The target is a flavoprotein oxidoreductase from Alphaproteobacteria.

Target sequence: MNSDHFKLGMRRLAAGVSLITTVNQGVRHGLVATAVSSVTADPPTLLVCINKNASAHNHVAEAGLLCVNILADEHEAIAGRFSSSVDREKRFDHGQWREITTGAPALVNSLVSFDCQVRQVVPYQSHSIFLAEIVGVELWQETYSPLLYLDGKYRQLQEAQARMFSVAS

Starting binder sequence: GESEEEKEKKELLKVLKPILKGFGFPEAEKLKNEKDLKAFTMKLFMELMSDPEGFDKKAPFAPNFLMALDVVLFDDDADKDGDN

All structures and all effects of sequence changes described here come from computational prediction rather than measurement.

## Candidate 1: binder position 80

Q: Is the p.Lys80Asp variant predicted to bind less or more avidly than the starting design?

A: About equally avidly. In the binder's C-terminal loop, Lys80 rests against target Tyr149, whereas the shorter aspartate only grazes target Asn53 and Ala54. The lysine's contact seems dispensable. The starting design remains the template, meaning the best design so far.

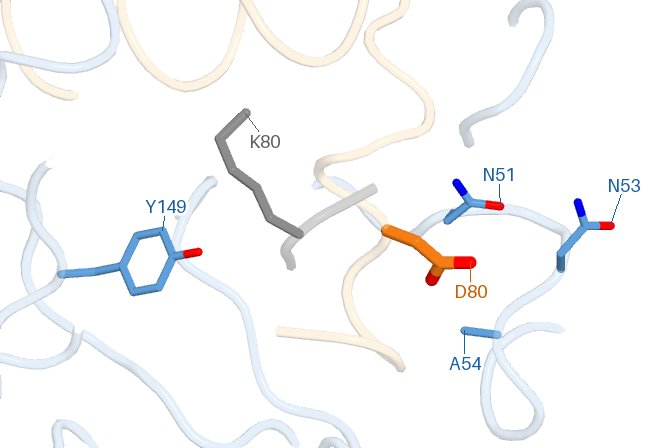
The p.Lys80Asp edit, with the old side chain gray, the new one orange, and target Asn53, Ala54 and Tyr149 blue. These views use one predicted model apiece and draw its polar contacts as dashes; the text follows the consensus of the predictions, so the two can differ.

## Candidate 2: binder positions 11 and 81

Q: Should p.Glu11Trp with p.Asp81Glu be considered a downgrade from the template?

A: Yes, a predicted downgrade. In helix 1, Trp11 trades a hydrogen bond to target Gln120 for packing against Gln120 and Val122. In the loop, Glu81 loses aspartate's contact with target Ala33 and its hydrogen bond to the Thr34 backbone. Either edit could be responsible, and neither is kept.

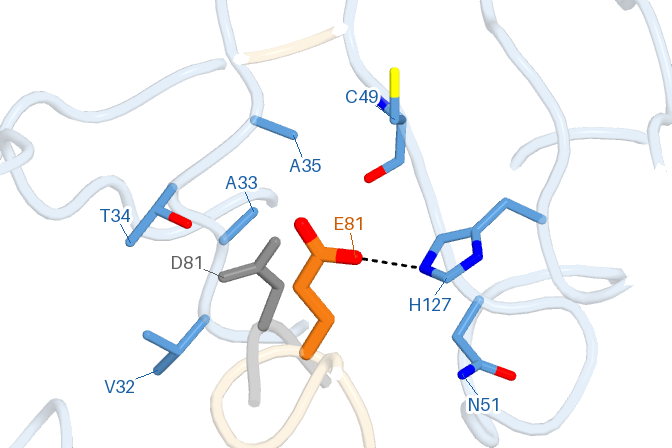
The p.Asp81Glu edit beside target Val32, Ala33, Thr34 and Asn51.

## Candidate 3: binder position 79

Q: Relative to the template, is p.Asp79Tyr modelled as a tighter or a looser binder?

A: Tighter. This loop residue gives up a hydrogen bond to target His127 and lays its new ring against target Thr34. Binder Asp81 now bonds to His127, and binder Lys80 pairs its backbone with that of Thr34. The added packing and rearranged loop may explain the gain, and this becomes the template.

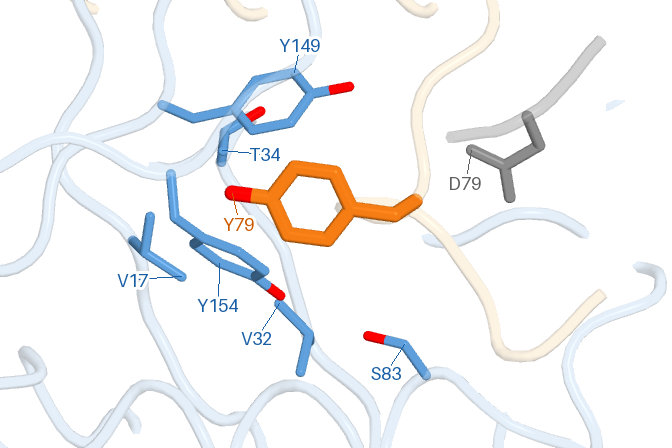
The p.Asp79Tyr edit near target Val32, Thr34 and Tyr149, with the old binder overlaid on the new pose.

## Candidate 4: binder position 82

Q: Does p.Gly82Ala make this a better binder?

A: No, it is predicted to be much the same. The loop glycine only skims the target, while alanine's methyl group meets target Asn51. That small contact apparently adds little, so the template stands.

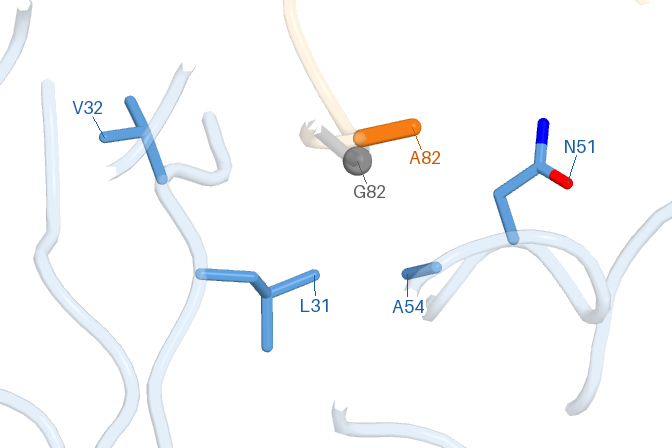
The p.Gly82Ala edit among target Leu31, Val32, Asn51 and Ala54.

## Candidate 5: binder position 71

Q: Does p.Val71Ala gain or lose predicted affinity compared with the template?

A: Neither; it is roughly conserved. In helix 5, valine's packing against target Ala35 and His127 gives way to a hydrogen bond from the binder backbone to His127. The loop also exchanges several hydrogen bonds, which may compensate. Val71 stays.

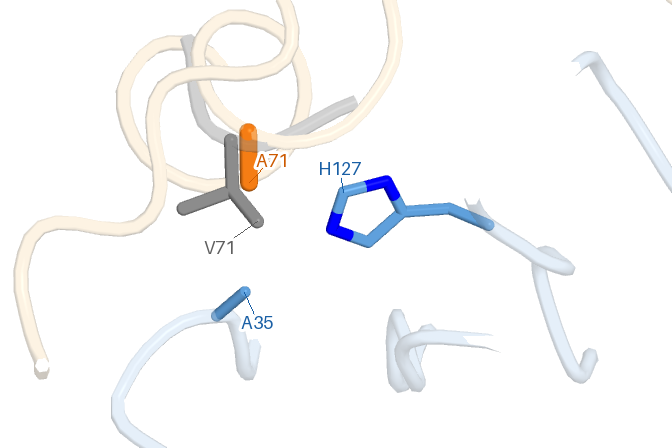
The p.Val71Ala edit beside target Ala35 and His127.

## Candidate 6: binder position 8

Q: Does p.Glu8Phe affect how the binder binds the target?

A: It seems to: predicted binding weakens. Glu8, in helix 1, forms a salt bridge with target Lys52 and a hydrogen bond to the target's Gln125 backbone. Phenylalanine can make neither and retains only the contact with target Pro123. An acidic side chain probably suits this spot better, and Glu8 stays.

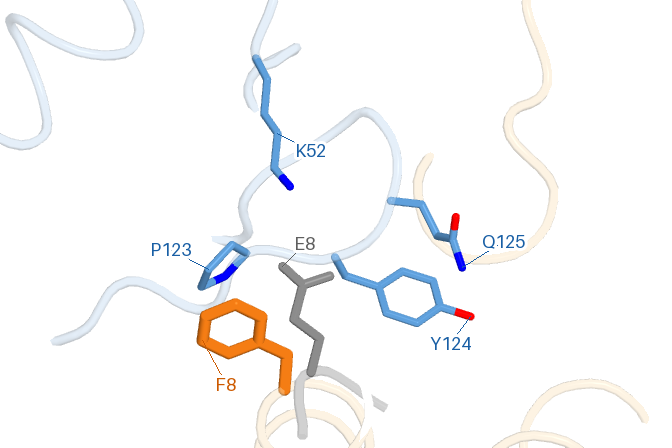
The p.Glu8Phe edit with target Lys52, Pro123 and Gln125.

## Candidate 7: binder position 67

Q: Is p.Met67Ala expected to bind less or more avidly than the template?

A: About equally avidly. Methionine reaches from helix 5 to target Leu13 and Ala15, while alanine hardly reaches target Met10 and Leu13. New contacts elsewhere, including binder Asp77 with target His127, may offset the lost packing. The template is unchanged.

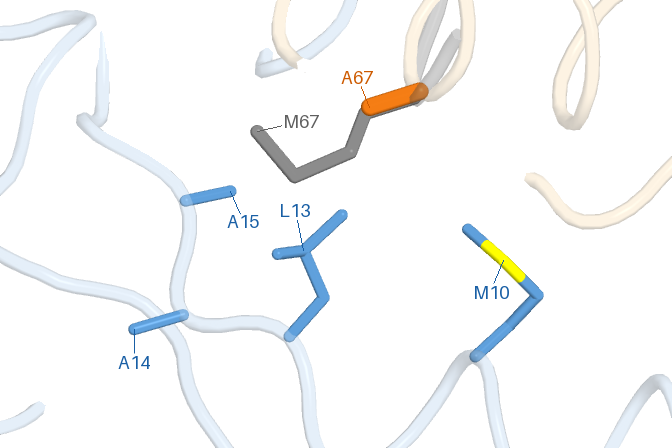
The p.Met67Ala edit near target Met10, Leu13 and Ala15.

## Candidate 8: binder positions 79 and 83

Q: Should p.Tyr79Asp with p.Asp83Glu count as a downgrade?

A: Yes, the prediction is worse, and both edits are dropped. Asp79 finds no stable contact to replace tyrosine's packing on target Thr34. Further along the loop, Glu83 packs less than aspartate but preserves salt bridges to target Arg88 and Arg91. Candidate 3 suggests that losing tyrosine contributes, though Glu83 is not tested alone.

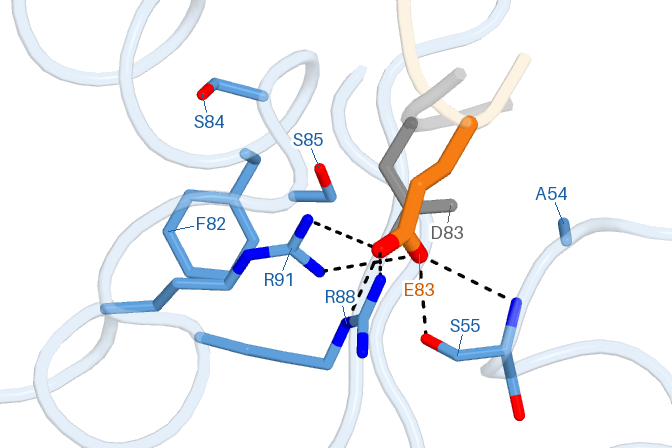
The p.Asp83Glu edit with target Ser55, Arg88 and Arg91.

## Candidate 9: binder positions 64 and 80

Q: Does p.Asn64Thr with p.Lys80Gln give a tighter or a looser modelled binder?

A: Neither; predicted affinity about matches the template, which stays. In helix 5, Thr64 hydrogen-bonds to target Ser37, where asparagine bonds to target Ser166. In the loop, Gln80 still touches target Tyr149 but loses the backbone pairing with target Thr34. These exchanges may balance, or each may matter little.

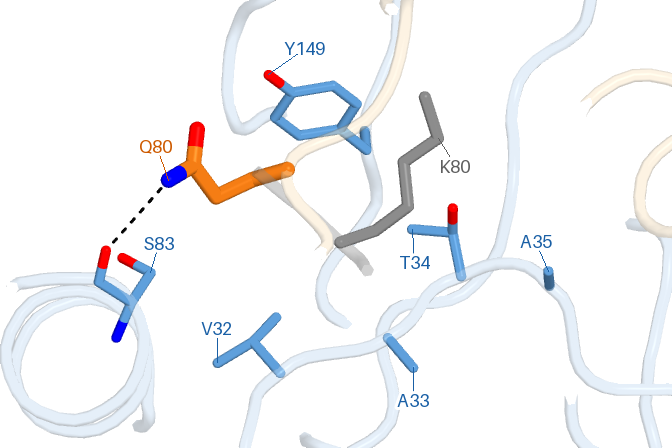
The p.Lys80Gln edit among target Val32, Thr34, Ser83 and Tyr149.

## Candidate 10: binder position 64

Q: Does p.Asn64Thr alone make a better binder?

A: No, the prediction is essentially unchanged. Threonine's hydroxyl again offers a hydrogen bond to target Ser37, replacing asparagine's contacts with Ser37 and Ser166. Either small polar residue seems acceptable, which suggests that p.Lys80Gln is also near neutral. Asn64 is retained.

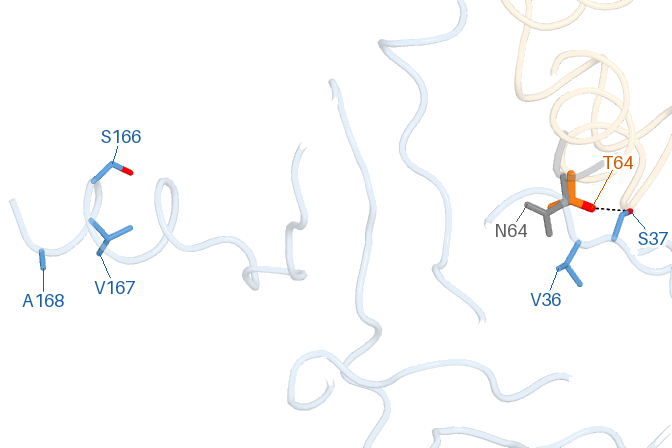
The p.Asn64Thr edit beside target Ser37 and Ser166.

## Candidate 11: binder positions 70 and 83

Q: Does p.Asp70Ile with p.Asp83Met gain or lose predicted affinity?

A: Neither; it is about conserved, and the template stands. In helix 5, Ile70 lies against target Phe6 and Met10, as aspartate does. Met83 forfeits the loop's salt bridges to target Arg88 and Arg91 and its hydrogen bonds to target Ser55. Either those bonds are worth little, or isoleucine's better match to nonpolar neighbours masks their loss.

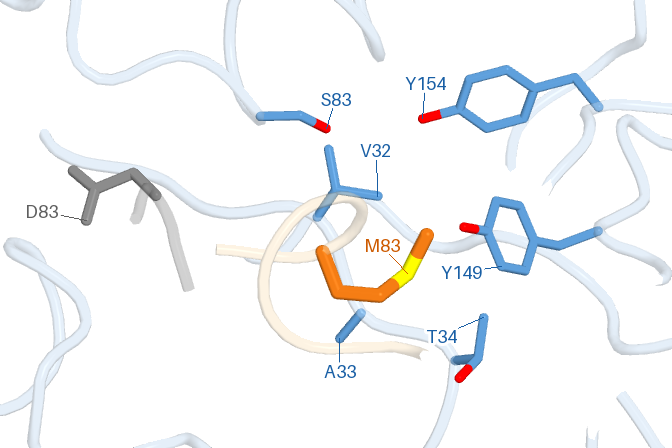
The p.Asp83Met edit with target Thr34, Ser83 and Tyr149, the old binder overlaid on the new pose.

## Candidate 12: binder positions 65 and 73

Q: Does p.Phe65Tyr with p.Leu73Pro affect binding?

A: It seems to: predicted binding weakens greatly. In the template, helix 5 sets Phe65 against target Ser37 and Leu47, and Leu73 against target Tyr124. The variant cannot be placed reliably, so its contacts offer no explanation. Proline may disrupt the helix, or tyrosine's hydroxyl may fit poorly. Neither edit is kept.

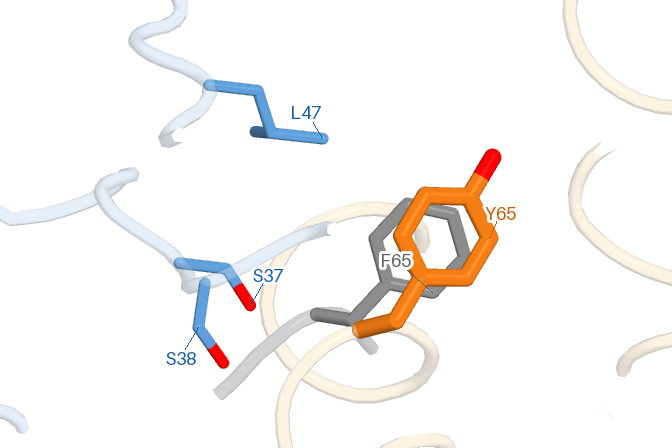
The p.Phe65Tyr edit with target Ser37, Ser38 and Leu47.

## Candidate 13: binder positions 56 and 81

Q: Is p.Asp56Glu with p.Asp81Ile predicted to bind less or more avidly than the template?

A: More avidly. Position 56, in helix 4, has no lasting target contact before or after. Ile81 exchanges aspartate's hydrogen bonds with target Asn51 and His127 for packing against target Val17, Val32, Thr34, Tyr149 and Tyr154. Binder Tyr79 also gains hydrogen bonds. Covering this largely hydrophobic patch is a plausible cause, although the edits are not separated. Both enter the template.

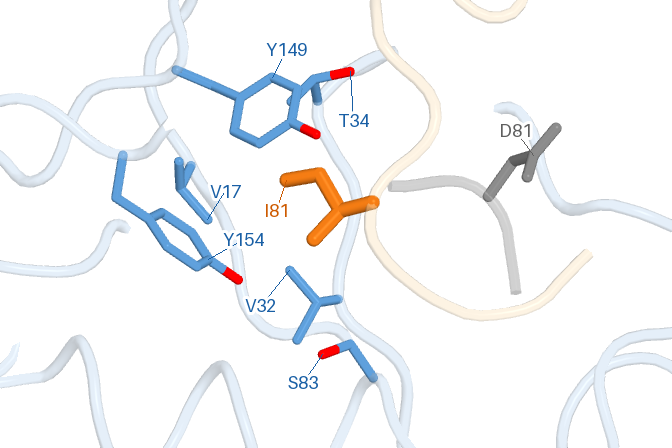
The p.Asp81Ile edit among target Val17, Val32, Thr34, Tyr149 and Tyr154, with the old binder overlaid on the new pose.

## Candidate 14: binder position 45

Q: Should p.Phe45Leu be considered a downgrade from the template?

A: No, a predicted upgrade. Both side chains reach from helix 3 to target Phe6 and Met10. With leucine, binder Leu48 and Met49 gain contacts with target Leu13 and Met10, respectively, though some contacts elsewhere disappear. The smaller residue may let the helix settle more snugly. This becomes the template.

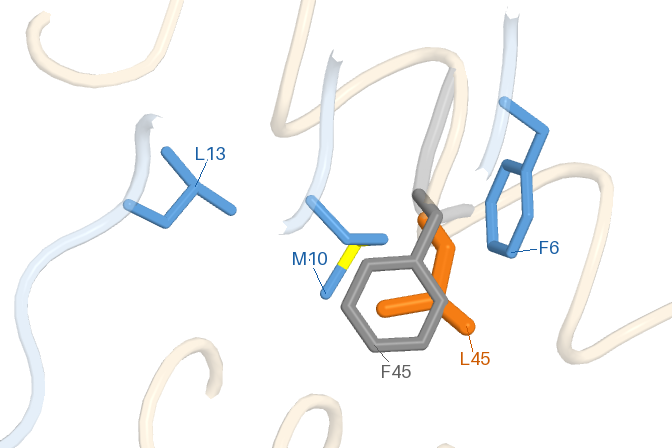
The p.Phe45Leu edit against target Phe6, Met10 and Leu13.

## Candidate 15: binder positions 8 and 75

Q: Is p.Glu8Asp with p.Asp75Glu modelled as tighter or looser than the template?

A: Neither; predicted affinity is about level. Asp8 touches target Pro123, which is all Glu8 does in this template. In the loop, Glu75 keeps a hydrogen bond to target Ser126, adds another to its backbone and touches target Gln125. Both edits conserve charge, and the extra contacts bring no evident benefit. Neither is adopted.

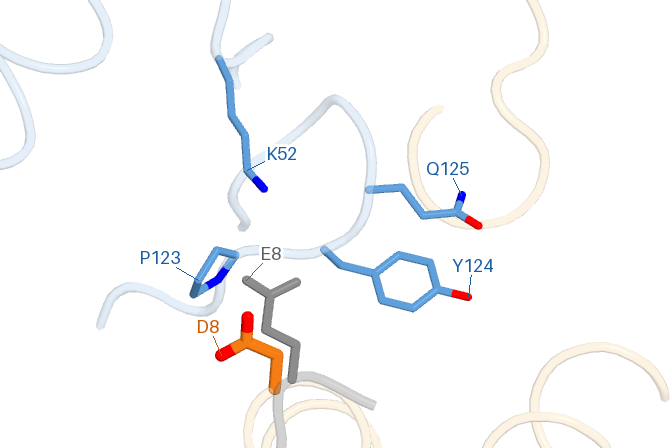
The p.Glu8Asp edit near target Lys52, Pro123 and Gln125.

## Candidate 16: binder position 48

Q: Does p.Leu48Ile make this a better binder?

A: No, it is predicted to be about the same. Isoleucine branches closer to the backbone of helix 3 and only brushes target Leu13, against which leucine packs. Contacts gained elsewhere, such as binder Phe23 with target Val39, may compensate. Leu48 stays.

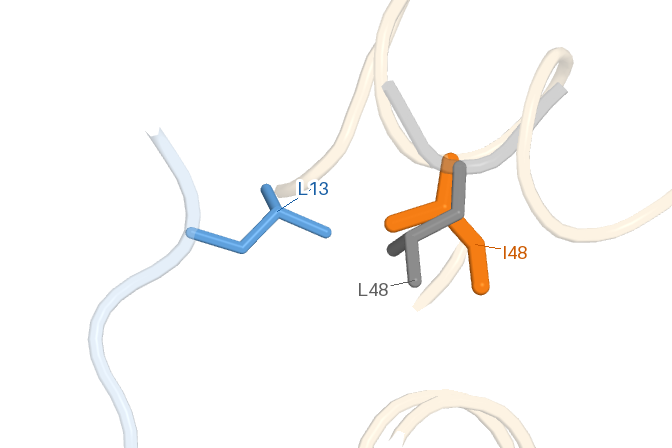
The p.Leu48Ile edit beside target Leu13.

## What the predictions favor

The best design is candidate 14, predicted to be far better than the start. It carries p.Phe45Leu, p.Asp56Glu, p.Asp79Tyr and p.Asp81Ile.

Final sequence: GESEEEKEKKELLKVLKPILKGFGFPEAEKLKNEKDLKAFTMKLLMELMSDPEGFEKKAPFAPNFLMALDVVLFDDDAYKIGDN

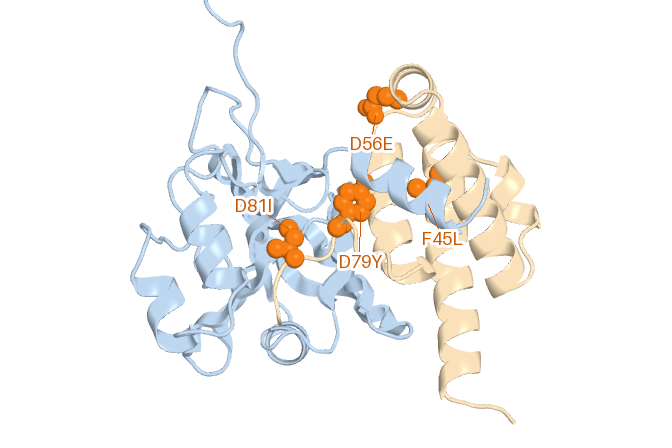
The final complex, with the target pale blue, the binder pale orange and side chains that differ from the start as orange spheres.

The predictions favor a largely hydrophobic interface. In the binder's loop, they prefer aromatic Tyr79, which packs against target Met10 and Ala15 and hydrogen-bonds to the target backbone. They also favor nonpolar Ile81, tested only alongside Glu56, against target Val32, Tyr149 and Tyr154. In helix 3, leucine suits position 45 better than phenylalanine, joining Met42 and Met49 around target Phe6. Binder Leu12, Phe65, Val72 and Leu73 cover the target's strands, though none is tested alone.

Binder positions 48, 64, 67, 71, 80 and 82 tolerate the substitutions tried without gaining from them. The predictions disfavor phenylalanine in place of the acid at position 8, a return to aspartate at 79, Trp11 paired with Glu81 and, most strongly, Tyr65 paired with a helical proline at 73.